# Minibinder mutations against ribonuclease P protein subunit p20

The starting design is a helical minibinder of 67 residues that rests its first two helices against a helix and neighbouring strands of its target, ribonuclease P protein subunit p20. All structures and binding outcomes here are computed, not measured.

Target sequence: MEGPSGAPPRKPKPHSDHILRKRQSQKPQFGKTVIYVNTKTPVKALLDRCSKLISEGEKEITIYCLGAAIQRGTLLALKVCEENVGFQIHTNTFTTELIDDLEPATDDADYAIQRRFNSALKIKVSKPDLL

Starting binder: SKEERIRRKLKAFAQIVKSVGEAPRRNPGDPDVKRAYQNLKKELKEAIKKFGLDDELEELFKEVFDD

On the binder's first helix, Phe13, Ile16 and Val20 cover a largely nonpolar patch formed by target Ile70, Thr74, Leu78 and Ile89, while Ser19 and Arg26 hydrogen-bond to target Thr91 and Thr93. On the second helix, Asn39, Leu40 and Glu43 gather around target Gln71. Each mutant is built on the running best, initially this design, and compared with it.

## Ala23Leu and Glu43Arg

The computed verdict on Ala23Leu with Glu43Arg is beneficial. Near the end of the first helix, Ala23 offers a backbone hydrogen bond to target Ser119, whereas leucine packs against target Thr93, Ser119 and Ala120. Binder Glu22 also gains a hydrogen bond to target Thr93. Arg43 gives up the glutamate's bond to target Gln71, so the added packing is the likelier benefit, though neither mutation is tested alone. Both are carried forward.

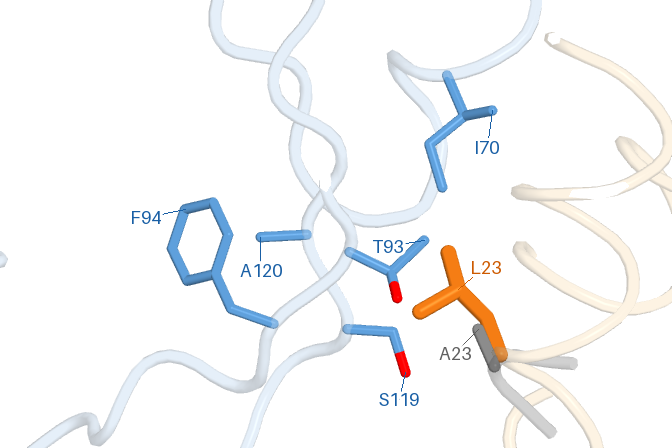
Ala23Leu beside target Thr93, Ser119 and Ala120, with the old side chain gray, the new one orange and target residues blue. Here and below, any dashes link polar atoms that lie close in one sampled model; the text goes by what most predictions agree on, which may be fewer bonds.

## Phe13Tyr and Asn39Ala

The binder bearing Phe13Tyr and Asn39Ala is predicted to underperform the running best. Tyr13 keeps the phenylalanine's contact with target Leu78 but leaves Thr74. Alanine cannot supply the hydrogen bond that Asn39 makes to target Gln71, and it hardly reaches that residue. Either mutation could be responsible, and neither is kept.

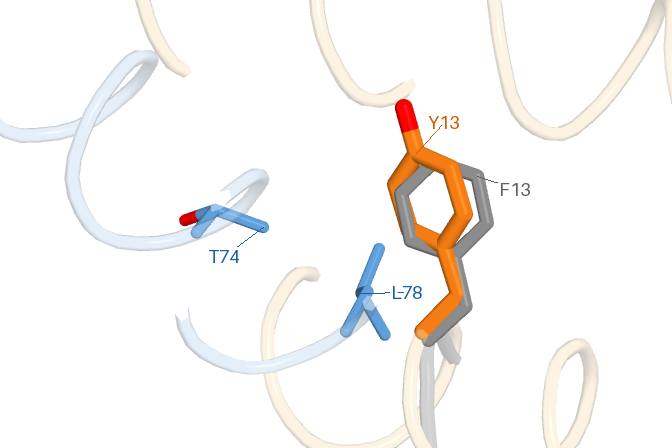
Phe13Tyr with target Thr74 and Leu78.

## Phe13Asp and Leu23Ser

If Phe13Asp and Leu23Ser are made, the binder is expected to bind far worse. No reliable bound arrangement emerges. Both mutations replace a large hydrophobic side chain with a small polar one, which probably strips packing from two parts of the first helix and puts a charge beside target Leu78.

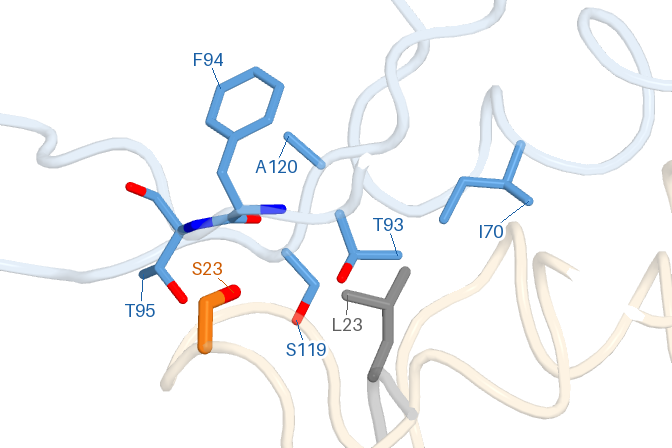
Leu23Ser laid onto the earlier pose, near target Thr93, Ser119 and Ala120.

## Phe13Ile and Asp32Asn

For Phe13Ile with Asp32Asn, predicted affinity is severely compromised. Ile13 touches target Leu78 but no longer Thr74, and binder Val20 loses target Ile70. Asn32, on the second helix, sits against target Gly67 and Ala68 just as the aspartate does. This suggests that a branched side chain substitutes poorly for the flat ring at position 13.

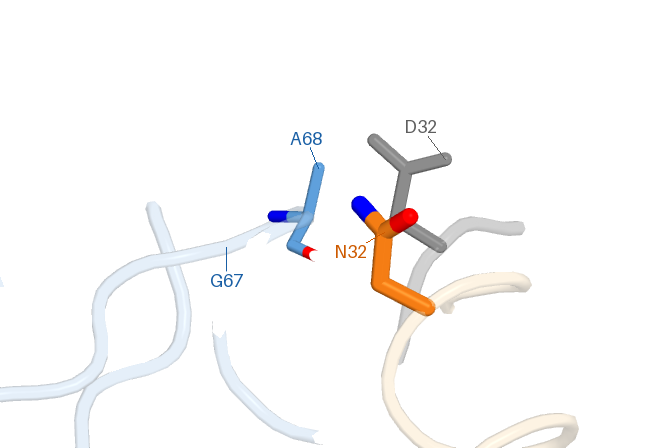
Asp32Asn next to target Gly67 and Ala68.

## Arg8Phe and Leu40Asn

The Arg8Phe, Leu40Asn mutant is computed to be highly detrimental. Phe8 finds packing on target Cys81 and Phe87, where arginine only grazes the latter. Asn40, however, loses the leucine's packing on target Gln71 and Thr74, and binder Val20 and Asn39 lose packing too. The new contact at the rim apparently cannot offset a weakened centre.

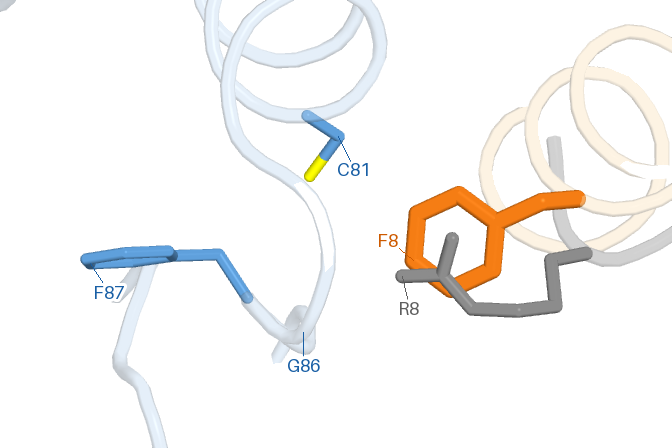
Arg8Phe near target Cys81 and Phe87.

## Lys9Leu and Ala12Lys

With Lys9Leu and Ala12Lys, the binder outperforms the running best in the prediction. Early in the first helix, Leu9 gives up a salt bridge to target Glu82 but still packs there and adds Leu78. Lys12 keeps the alanine's contact with target Ile89, extends to Cys81 and hydrogen-bonds to the backbone of Phe87. Lysine plausibly suits this site because its carbon chain can pack while its tip reaches a polar partner. The pair joins the running best.

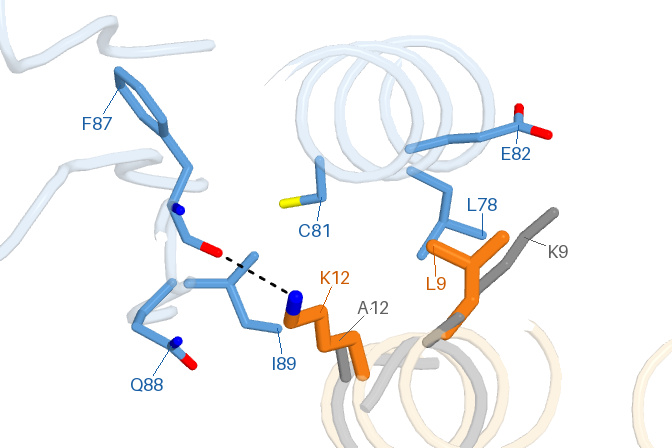
Ala12Lys and Lys9Leu among target Leu78, Cys81, Glu82, Phe87 and Ile89.

## Ser19Asn and Val20Arg

Making Ser19Asn and Val20Arg is predicted to weaken binding greatly, and the model cannot place the binder with confidence. In the running best, Ser19 hydrogen-bonds to target Thr91 and Val20 rests on target Ile70. A long, charged arginine probably fits badly in that nonpolar spot, although the larger asparagine may contribute.

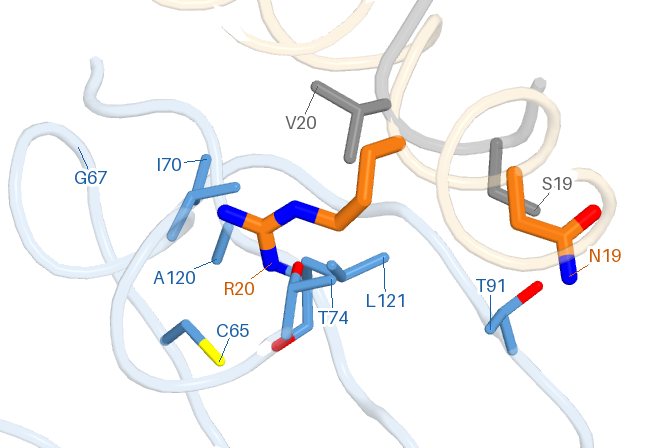
Val20Arg and Ser19Asn laid onto the earlier pose, near target Ile70, Thr74, Thr91 and Leu121.

## Asp30Ser and Leu40Lys

Modelled affinity for Asp30Ser with Leu40Lys falls sharply, again without a trustworthy pose. Binder Asp30, in a loop, only brushes target Asn118 and Ser119, while Leu40 packs on target Gln71 and Thr74. Taken with Leu40Asn, this suggests that position 40 needs a hydrophobic side chain.

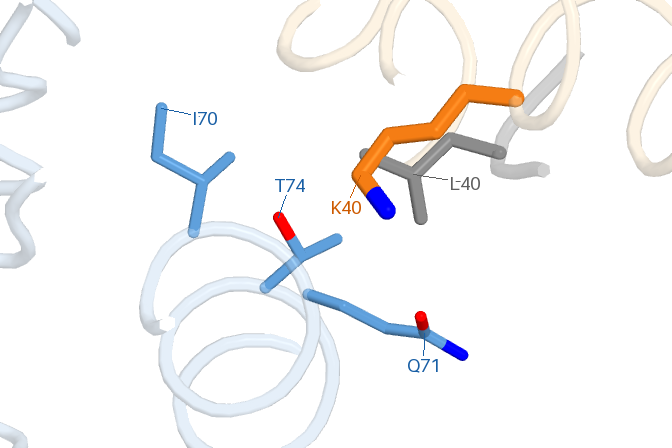
Leu40Lys with target Ile70, Gln71 and Thr74.

## Phe13Tyr and Ser19Leu

Phe13Tyr combined with Ser19Leu receives a strongly detrimental prediction. This time Tyr13 retains both target Thr74 and Leu78, so losing Thr74 is not a general explanation for tyrosine's results. Its hydroxyl may simply be awkward to bury. Leu19 replaces the hydrogen bond to target Thr91 with packing, and binder Leu9 and Ile16 lose target Leu78, hinting that the helix seats differently.

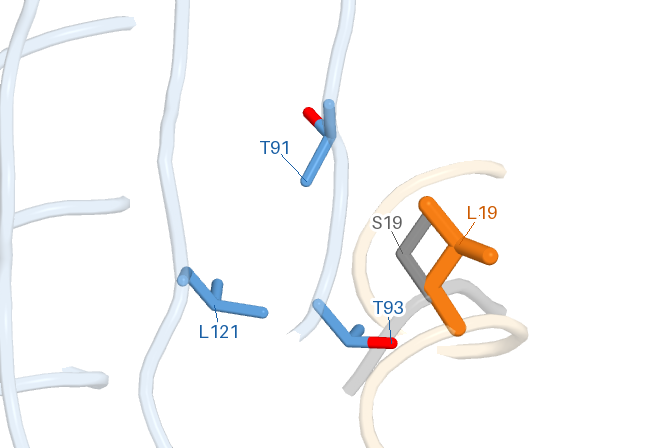
Ser19Leu beside target Thr91, Thr93 and Leu121.

## Phe13Lys and Leu23Gln

The binder carrying Phe13Lys and Leu23Gln is modelled as falling far short of the running best. Lys13 keeps only target Leu78, and Gln23 keeps target Thr93 while losing Ser119 and Ala120. Both side chains are long, but their polar ends probably make them poor replacements for hydrophobic packing.

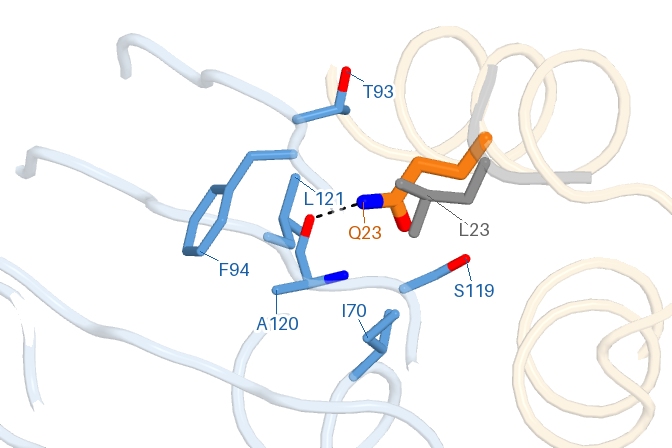
Leu23Gln near target Thr93, Ser119 and Ala120.

## Ile16Leu, Glu22Gln, Leu23Tyr and Asn27Pro

If Ile16Leu, Glu22Gln, Leu23Tyr and Asn27Pro are introduced, predicted binding is much worse. Leu16 keeps the isoleucine's partners, while Tyr23 adds target Ile70 and hydrogen bonds to the backbone of target Ala120 and Leu121. Yet Gln22 loses the bond to target Thr93, and Pro27 loses a marginal loop contact. The binder shifts, with Leu9, Phe13 and Arg26 all shedding packing. The bulky tyrosine may displace the helix, but four simultaneous mutations leave the cause open.

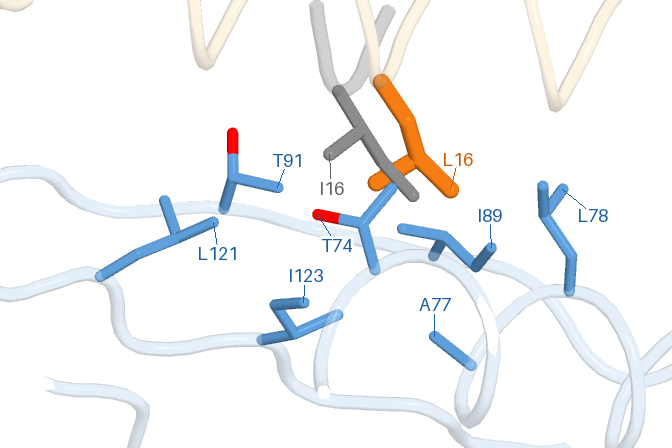
Ile16Leu among target Thr74, Leu78, Ile89 and Ile123.

## Glu22Arg and Asp32Glu

Glu22Arg with Asp32Glu leaves computed affinity badly compromised. Arg22 drops the hydrogen bond to target Thr93, and binder Arg26 loses that residue as well. Glu32 leaves target Gly67 and Ala68 for Val43 and a salt bridge with Arg72. The new bridge may reflect a binder pulled away from the strand that holds Thr93.

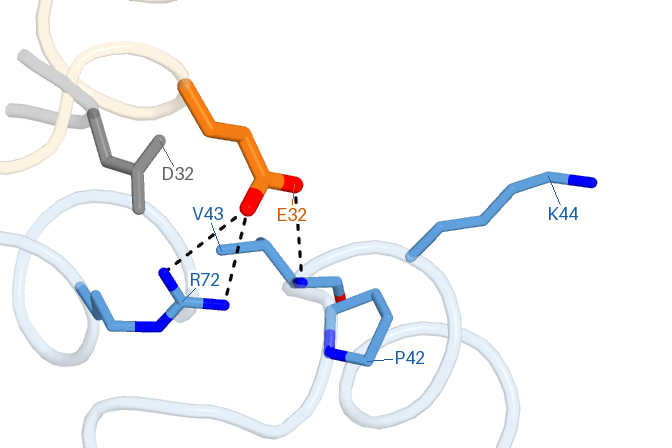
Asp32Glu near target Val43 and Arg72, with the old binder laid onto the new pose.

## Lys12Gln and Ile16Phe

The predicted effect of Lys12Gln with Ile16Phe is very detrimental, and no dependable complex is found. Ile16 nestles among target Thr74, Leu78, Ile89 and Ile123, where a phenyl ring may be too large. Glutamine at position 12 may also lack the reach to bond to the backbone of target Phe87.

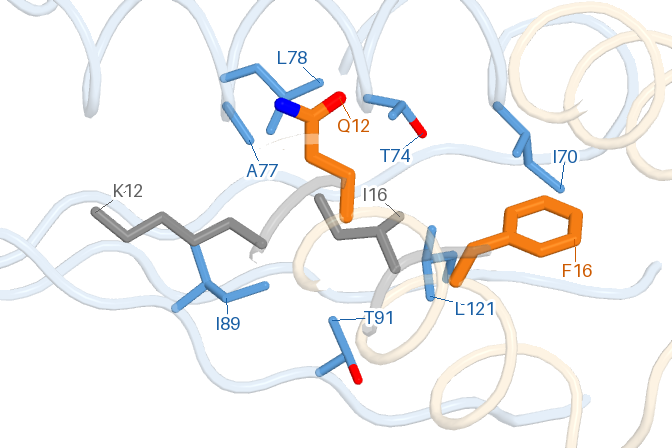
Ile16Phe and Lys12Gln laid onto the earlier pose, near target Thr74, Leu78 and Ile89.

## Ile16Val and Leu40Phe

The binder bearing Ile16Val and Leu40Phe is expected to perform like the running best. The smaller Val16 retains only target Thr74. Phe40 keeps target Gln71 and Thr74 and adds Ile70, which binder Val20 and Ala36 no longer touch. Gains and losses may cancel, and the running best stays unchanged.

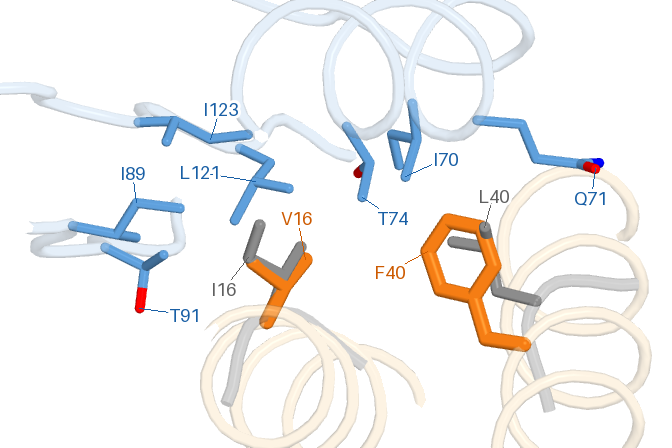
Ile16Val and Leu40Phe around target Ile70, Gln71, Thr74 and Ile89.

## Arg8Ala, Pro24Val, Asp32Lys and Leu57Met

If Arg8Ala, Pro24Val, Asp32Lys and Leu57Met are made, the binder is predicted to bind better. Positions 8, 24 and 57 have no lasting target contact before or after. Lys32 keeps target Gly67, loses Ala68 and lies near the like-charged Arg116, so these contacts do not explain the gain. Elsewhere, binder Gln15 and Asp30 form hydrogen bonds to the backbone of target Ile89 and Ser119 respectively, perhaps through a subtle change in seating. All four mutations are carried forward.

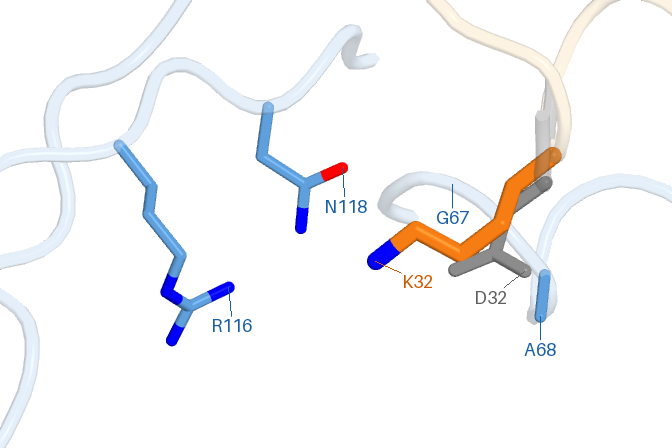
Asp32Lys near target Gly67, Ala68 and Arg116.

## Val20Ile and Asn27Asp

Predicted affinity for Val20Ile with Asn27Asp is essentially unaltered. Ile20 stays on target Ile70 and adds Leu121. Asp27 lacks the asparagine's hydrogen bond to target Thr95, and binder Asp30 loses its bonds to target Ser119. Extra packing may balance a looser loop, and neither mutation is kept.

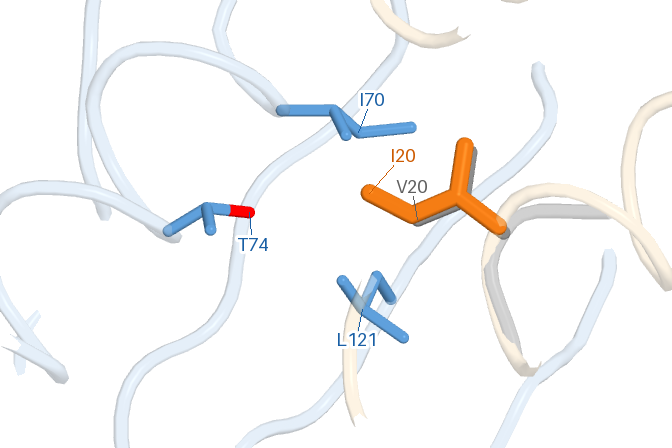
Val20Ile with target Ile70, Thr74 and Leu121.

## The resulting design

The overall best carries Arg8Ala, Lys9Leu, Ala12Lys, Ala23Leu, Pro24Val, Asp32Lys, Glu43Arg and Leu57Met. It is predicted to bind far better than the starting design, with a confidently modelled interface.

Final binder: SKEERIRALLKKFAQIVKSVGELVRRNPGDPKVKRAYQNLKKRLKEAIKKFGLDDEMEELFKEVFDD

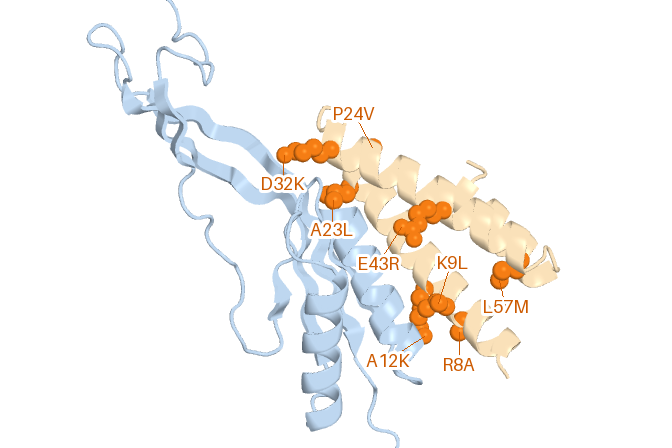
The whole final complex, with the target pale blue, the binder pale orange and side chains that differ from the start as orange spheres.

## What this target wants from a binder

The predictions favor a hydrophobic stripe along the binder's first helix: leucine at 9 and phenylalanine at 13 over target Leu78, a compact branched residue at 16, valine or isoleucine at 20 against target Ile70, and leucine at 23 against target Thr93, Ser119 and Ala120. On the second helix, position 40 suits leucine or, alongside Val16, phenylalanine.

Around this core, they favor polar side chains that reach the target's strands and loops: binder Lys12 and Gln15 for the backbone of target Phe87 and Ile89, Ser19 for target Thr91, and Arg26 for target Thr93. Binder Asn39 supplies a partner for target Gln71.

The predictions disfavor polar or charged residues at binder positions 20, 23 and 40, aromatic rings at 16 and 23, and every tested replacement of Phe13, Ser19 or Glu22. Each of these is seen only in combination with other mutations, so the lessons for single positions remain inferences.